Fitting a nanobody to a phage head-tail connector protein

A surface that mixes exposed hydrocarbon with charged groups poses a chemical problem: a binder must cover the nonpolar side chains without stranding charges away from water. The target here, the phage gp6-like head-tail connector protein from Pseudoxanthomonas, presented such a surface across its helices and an adjoining loop. Every structure and every effect on binding described below came from computation, and none was measured.

Target sequence: MITVVDLRAFVRVIGDDLDDQLVLALTAGRAEAAAYLGRTPDEEVTDEAMGTLYLARSHFDDADADRCRQVGRLLLFPFRVGSGVGGA

Starting nanobody: QVQLVEYGGGSVQAGGYLRLSCVASGSISSIIATGWYRQAPGKERELVASILSLGSTGYADSVKGRFTISRDNAKNTVYLQMNSLKPEDTAVYYCAAFVLFGSDFSYWGQGTQVTVSS

A model of the two together, with the target as the first chain:
Amino acid sequence: MITVVDLRAFVRVIGDDLDDQLVLALTAGRAEAAAYLGRTPDEEVTDEAMGTLYLARSHFDDADADRCRQVGRLLLFPFRVGSGVGGA
Amino acid sequence: QVQLVEYGGGSVQAGGYLRLSCVASGSISSIIATGWYRQAPGKERELVASILSLGSTGYADSVKGRFTISRDNAKNTVYLQMNSLKPEDTAVYYCAAFVLFGSDFSYWGQGTQVTVSS
């Protein structure tokens, strides 16, 4: 599971003064990841967690928001509902 | 700094096949994902296949079951095997590599033309 501490480290914030903002960003990132995937991201799978973290960062770090969204979506791309080899 | 070069484009008949190669050089250890994109004239560039550093692969619905992405780490090369080609697959194909912790998030090749005639 991703924690607010994980996001704080990812965005290189020192101390917990911005944790309320980081919680909001993590919540937004999870919602965006779920919409993109068509299901709740599995945060025990490394690439889904990293993709979700990049989307969360896009809601915190305005300067790199578009780049973070692009990387997050790229990391999540293999895990979208219906992205496996099709059956009958 | 990462440099990417695409190989393997060309002209084929519908139902044919091609294999594209994307050869990476430079600071390649930081790459977290490689993708194949395509752009037809007058259309936006679209992601058709991706391979992540941990091995997961993804495909656009339009190519699923026909295209296969793979990687040879010894050669620093990502391949796109394109089978059952259709005229709508006609485009310039680009490979792109995405890096963790770089000043630029992505690096792109110059592209290779694929033309599928009916």
């Amino acid at each position: 599971m991703i924690t607010v501490v994980d996001l704080r480290a990812f965005v290189r914030v020192i101390g917990d003064d911005l944790d309320d903002q980081l919680v909001l960003a993590l919540t937004a990132g999870r919602a965006e990841a779920a919409a993109y995937l068509g299901r709740t991201p599995d945060e025990e799978v490394t690439d889904e967690a990293m993709g979700t973290l990049y989307l969360a960062r896009s809601h915190f770090d305005d300067a790199d928001a578009d780049r973070c969204r692009q990387v997050g979506r790229l990391l999540l791309f293999p895990f979208r509902v219906g992205s496996g080899v099709g059956g009958a | 700094q990462v440099q990417l070069v695409e190989y393997g484009g060309g002209s084929v008949q519908a139902g044919g096949y091609l294999r594209l190669s994307c050869v990476a050089s430079g600071s390649i250890s930081s790459i977290i994902a490689t993708g194949w994109y395509r752009q037809a004239p007058g259309k936006e560039r679209e992601l058709v296949a991706s391979i992540l550093s941990l091995g997961s692969t993804g495909y656009a619905d339009s190519v699923k079951g026909r295209f296969t992405i793979s990687r040879d780490n010894a050669k620093n090369t990502v391949y796109l095997q394109m089978n059952s080609l259709k005229p709508e697959d006609t485009a310039v194909y680009y490979c792109a590599a995405f890096v963790l912790f770089g000043s630029d998030f992505s690096y792109w090749g110059q592209g290779t033309q694929v033309t599928v005639s009916s």

Numbering ran sequentially along each chain and followed no antibody convention. Residues belong to the nanobody unless marked as the target's. Each candidate was made from, and compared with, the best design so far, called the reference.

The first candidate was G58->N + F98->L. G58, in CDR2, had grazed target F77 and P78, while F98, in CDR3, had rested against target Q70 and L74. Predicted affinity fell sharply. No reliable complex emerged, so contacts could not explain the result, although asparagine may have crowded a space that glycine fitted.

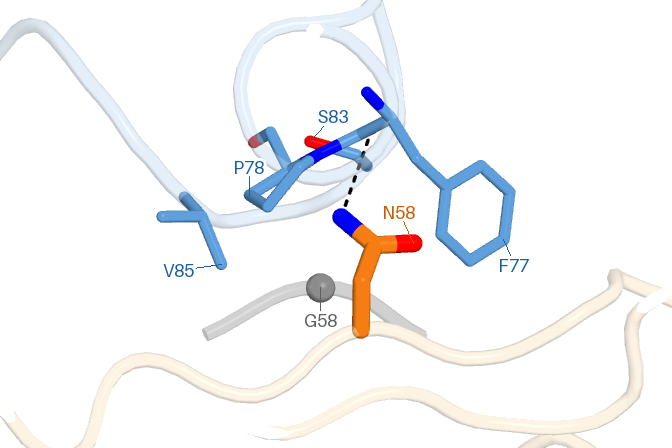
G58->N near target F77, P78, S83 and V85, with the old residue gray, the new one orange and the target blue. In every panel, a dashed line is a polar contact in that particular model; a bond that most other predictions lack is treated as absent in the text.

F98->R + S103->T replaced the same phenylalanine and a CDR3 serine that had brushed target R67. This candidate underperformed in silico. R98 kept target L74 but lost Q70, T103 found no steady partner, and framework L47 lost target L74. An added positive charge probably suited this arginine-bearing helix poorly.

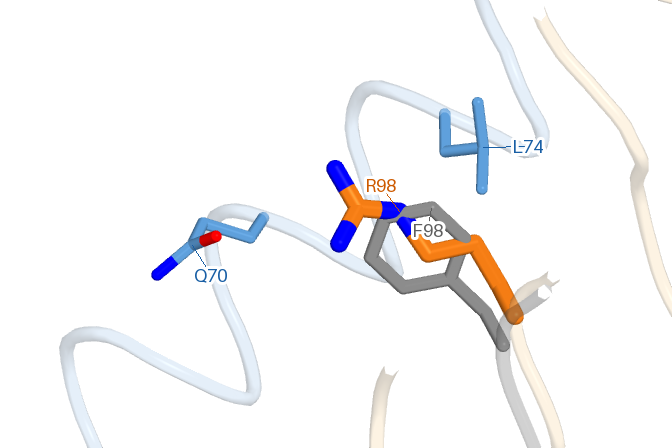
F98->R beside target Q70 and L74.

F98->L + F105->E removed both the ring lying on target Q70 and L74 and a second CDR3 ring lying against target D64, R67, C68 and V71. Predicted affinity rose, and this became the reference. The nanobody shifted: L98 settled on target V71 and L75, while E105 only skimmed target R67. The unchanged D104 gained packing and a hydrogen bond with target Y54, plus a salt bridge to target R57. These gains plausibly outweighed the packing lost by I32, L54 and L100, though neither swap could be credited alone.

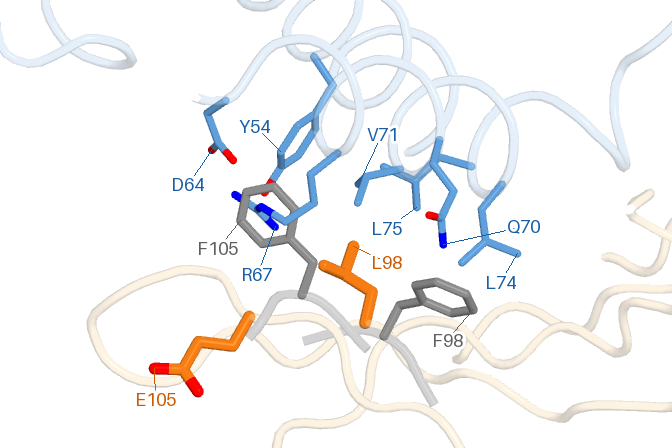
F98->L + F105->E among target Y54, R67, V71, L74 and L75.

Next came S56->T + Y59->Q in CDR2. S56 had lain against target P78 and F79, and Y59 had made a backbone hydrogen bond to target R80. The pair was computed to be unfavorable. Both positions kept those contacts, but framework K64 lost its hydrogen bond to the backbone of target G82, suggesting an indirect cost.

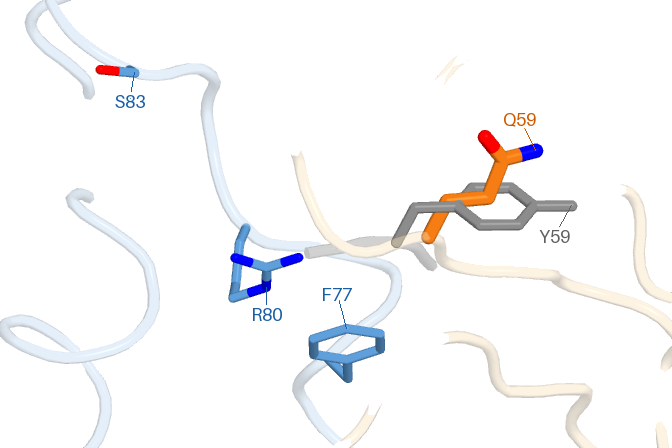
Y59->Q near target F77, R80 and S83.

In L54->G + D104->P, the leucine had lightly touched target D47, and the aspartate had engaged target Y54 and formed salt bridges with target R57 and R67. Predicted affinity was lower. G54 had no stable contact. P104 still leaned on target Y54 and made a backbone hydrogen bond to target R67, but losing the carboxylate's bonds was a likely penalty.

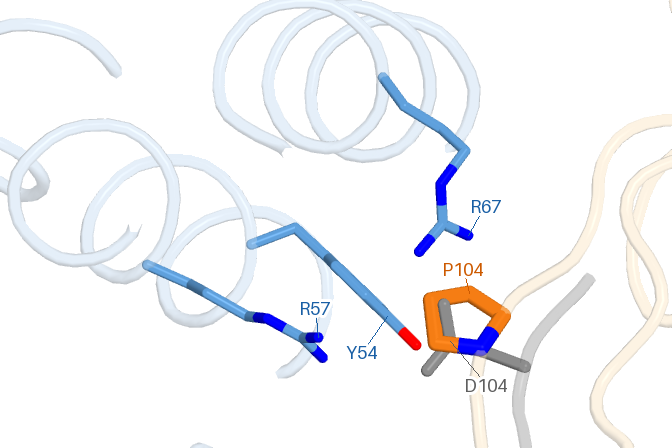
D104->P with target Y54, R57 and R67.

A33->G + Y59->F changed a CDR1 alanine seated on target L74 and the tyrosine bonded to target R80. The result was inferior by the score. F59 preserved the backbone bond, but G33 had no lasting contact, and L52 lost target F79. Although L98 picked up target L74, this may not have compensated for the missing methyl group.

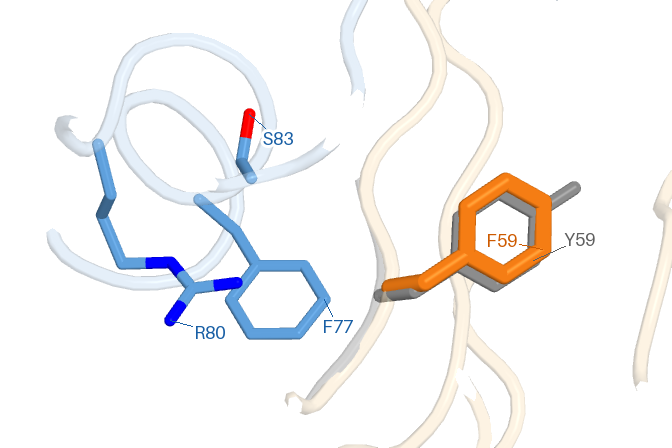
Y59->F near target F77, R80 and S83.

G58->I + D104->W altered the glycine beside target F77 and P78 and the aspartate linking target Y54, R57 and R67. It underperformed badly in silico and gave no trustworthy pose. Crowding at 58 and lost charge pairing at 104 were both plausible causes.

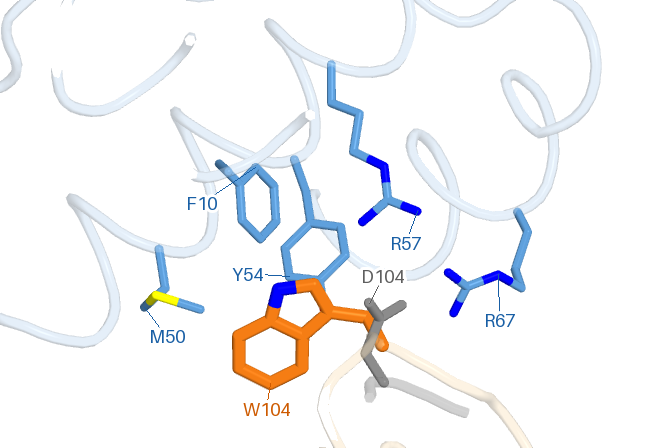
D104->W laid onto the earlier design's pose, with target M50, Y54, R57 and R67.

For S50->F + L98->V, the CDR2 serine had just reached target L74, F77 and P78, and the leucine had covered target V71 and L75. Predicted affinity was far lower, and the nanobody could not be placed with confidence. The ring may have been too large, or valine too short.

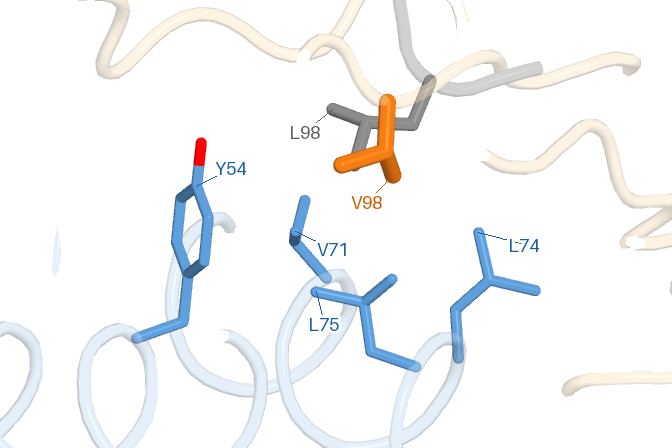
L98->V among target Y54, V71, L74 and L75.

S50->Y + G58->W put aromatic rings at two positions that had both skirted target F77 and P78. This was computed to be strongly unfavorable, with no dependable structure to inspect. A lightly touching residue need not have empty space beside it, and these two may have allowed close approach by being small.

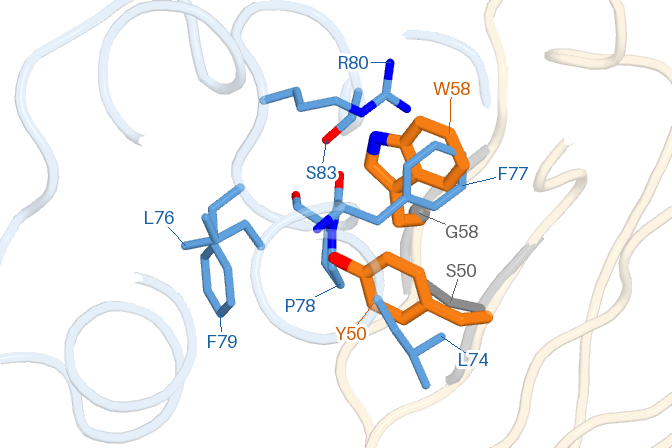
S50->Y + G58->W laid onto the earlier design's pose, near target L74, F77, P78 and R80.

In L52->M + S106->A, the CDR2 leucine had nestled among target D47, L75, P78 and F79, while the CDR3 serine had grazed target R67 and V71. Predicted affinity fell steeply. The binding geometry was unresolved, but leucine's fuller contact made its replacement the likelier cause.

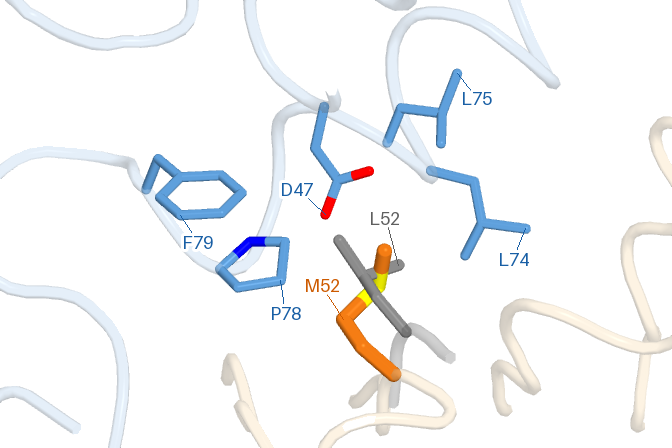
L52->M among target D47, L75, P78 and F79.

G58->I + L98->F enlarged the glycine next to target F77 and P78 and restored phenylalanine where leucine had met target V71 and L75. The candidate was far inferior by the score and yielded no credible complex. Since the starting design had accommodated F98, albeit in another pose, suspicion again fell on bulk at 58.

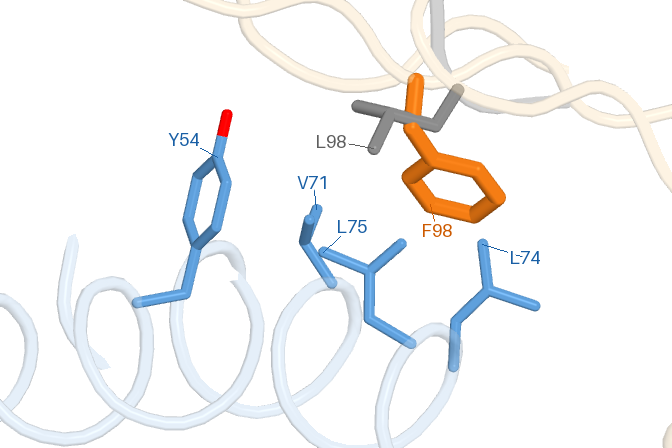
L98->F among target Y54, V71, L74 and L75.

T57->I + D104->W exchanged a CDR2 threonine at the edge of target P78 and the aspartate bonded to target Y54, R57 and R67. Predicted affinity was much lower. I57 formed a backbone-to-backbone hydrogen bond with target V85, and W104 lay against target M50 and Y54. The added nonpolar contact apparently could not replace the salt bridges.

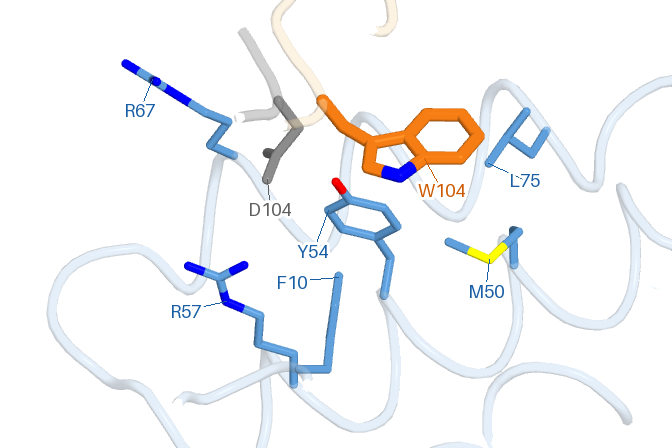
D104->W with target M50, Y54, R57 and R67.

L52->M + G102->A changed the leucine among target D47, L75, P78 and F79, along with a CDR3 glycine that had brushed target R12. It underperformed by a wide margin in silico. M52 and S56 both lost target F79, and A102 had no steady partner, although L100 and D104 gained contacts. Branched leucine perhaps fitted this patch better than flexible methionine.

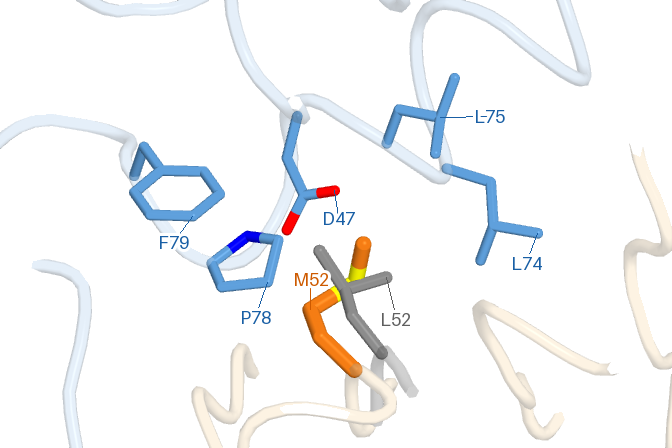
L52->M beside target D47, L74, L75, P78 and F79.

L54->I + L100->D replaced leucines in light contact with the target, the first at D47 and the second at M50 and Y54. Predicted affinity was essentially unchanged, and the reference was kept. Both new residues stayed marginal. F101 gained target M50 and L75 while S56 lost target F79, possibly an even trade.

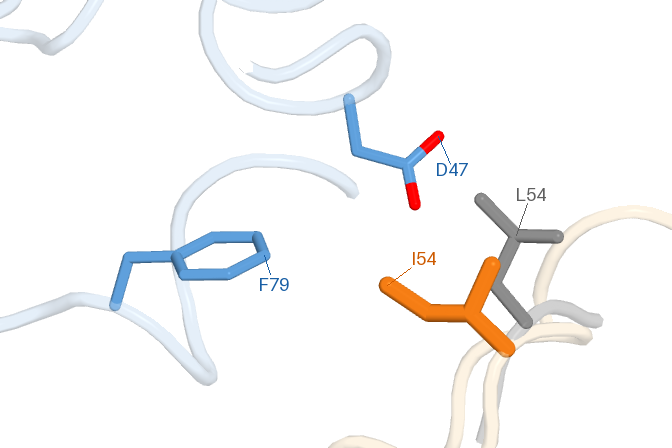
L54->I near target D47 and F79.

L52->S + D104->E shortened the residue contacting target D47, L75, P78 and F79 and lengthened the one engaging target Y54, R57 and R67. The combination was computed to be highly unfavorable. S52 hydrogen-bonded to target D47 but gave up the hydrophobic packing, and E104 merely skimmed target R67. Despite gains at Y59 and L100, two anchors seemed to have been lost, even with the charge conserved.

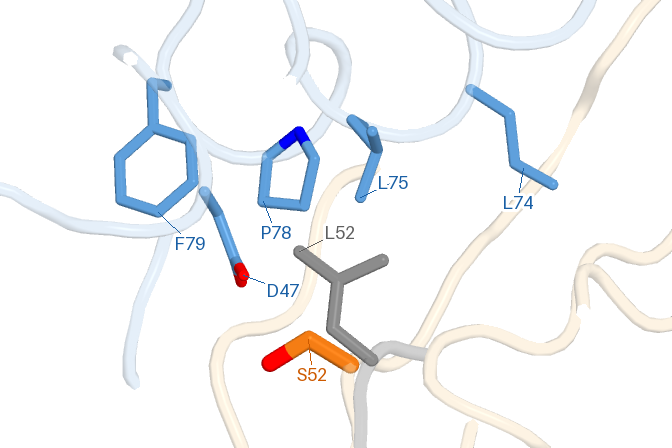
L52->S among target D47, L75, P78 and F79.

L52->F + D104->P replaced the same two residues, one on the patch around target P78 and the other between target R57 and R67. Predicted affinity fell greatly, and no convincing arrangement was found. An oversized ring may have compounded the loss of charge.

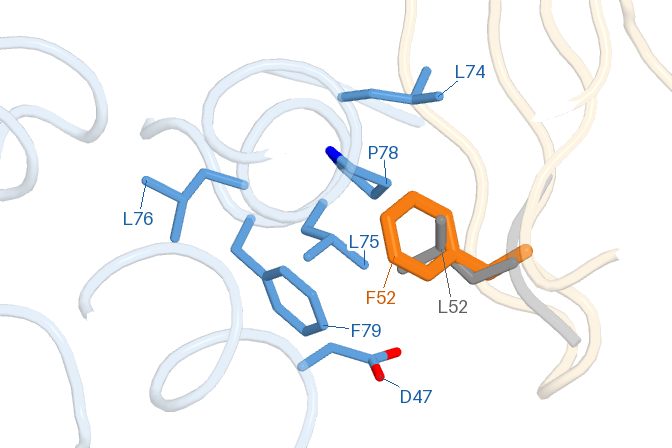
L52->F among target D47, L75, P78 and F79.

In S56->G + T57->I, the serine had rested on target P78 and F79, and the threonine had grazed target P78. This candidate outperformed the reference in silico and replaced it. G56 only brushed target P78, while I57 lay lightly along target P78 and the target loop from S83 to G86. L54 gained target T46, and L100 gained target M50. Glycine's flexibility may have let CDR2 settle better, though the swaps were not separated. The result also pointed to D104->W as the main liability in the earlier pairing with T57->I.

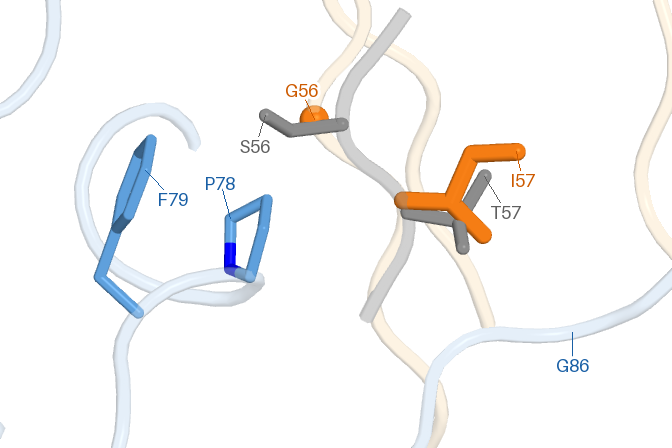
S56->G + T57->I near target P78, F79 and G86.

D104->P + E105->L removed two acids, the first bonded to target Y54, R57 and R67, the second just reaching target R67. It was inferior by the score. L105 met target V71, but P104 held no steady contact, framework Y37 lost its hydrogen bond to target Q70, and L100 left target M50. The new packing probably did not repay these losses.

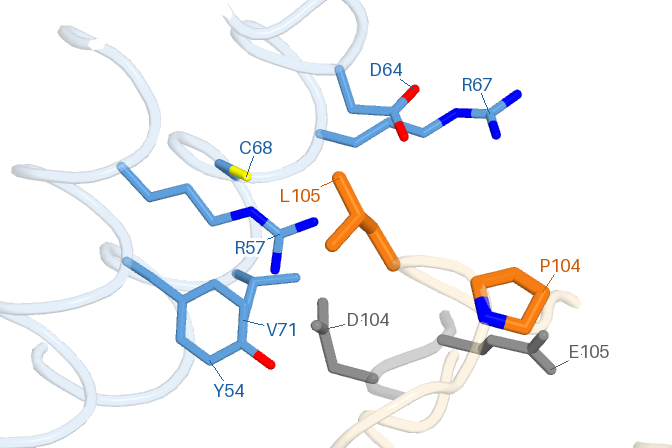
D104->P + E105->L, with the old binder laid onto the new pose, near target Y54, R57, R67 and V71.

L100->G + D104->P took away the leucine on target M50 and the aspartate engaging target Y54, R57 and R67. Predicted affinity was far lower. P104 touched target Y54 and made a backbone hydrogen bond to target R67, but G100 had no stable partner, I32 lost target M50, and Y37 lost target Q70. Uncovering the methionine likely added to the cost of the missing salt bridges.

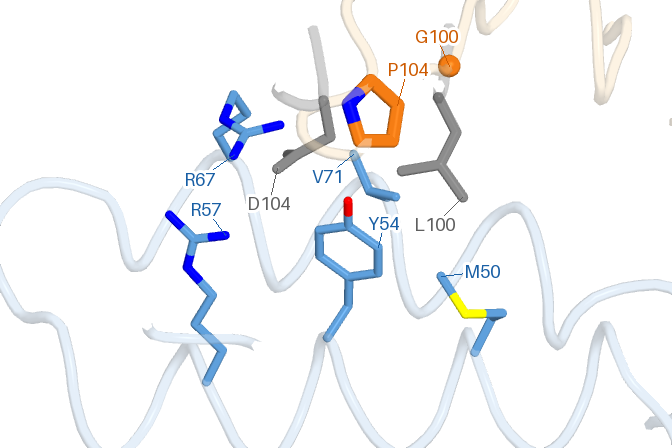
L100->G + D104->P with target M50, Y54, R57, R67 and V71.

The best design overall carried S56->G + T57->I + F98->L + F105->E. Its predicted affinity was far higher than that of the starting nanobody, and its interface was modelled with confidence.

Final sequence: QVQLVEYGGGSVQAGGYLRLSCVASGSISSIIATGWYRQAPGKERELVASILSLGGIGYADSVKGRFTISRDNAKNTVYLQMNSLKPEDTAVYYCAALVLFGSDESYWGQGTQVTVSS

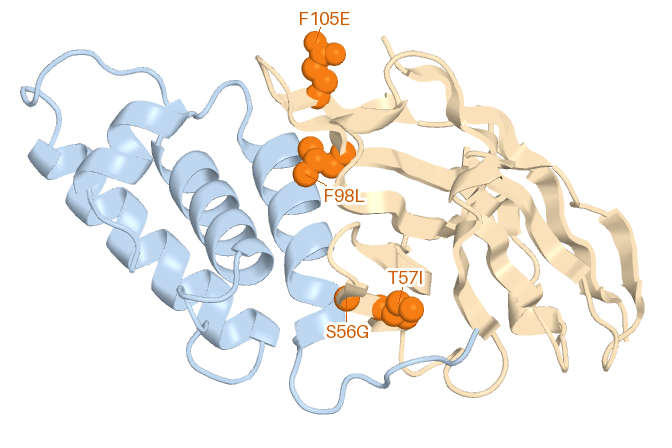
The final complex, with the target pale blue, the nanobody pale orange and the side chains that differ from the start as orange spheres.

The predictions favored a closely fitted hydrophobic center with polar anchors around it. Leucines at 52 and 98 covered target V71, L75, P78 and F79 between them, supported by A33 and L47 on target L74 and by I32 and L100 on target M50. Aspartate was preferred at 104, where its short acidic side chain joined target Y54, R57 and R67. Y37, Y59 and K64 supplied hydrogen bonds to target Q70, R80 and G82, respectively. Glycine at 56 with isoleucine at 57 was favored as a pair, as was leucine at 98 with glutamate at 105.

Because swaps always came in pairs, single-position preferences remained inferences. Within that limit, the predictions favored keeping 50 and 58 small, avoiding methionine, serine or phenylalanine at 52, and avoiding proline, tryptophan or even glutamate at 104.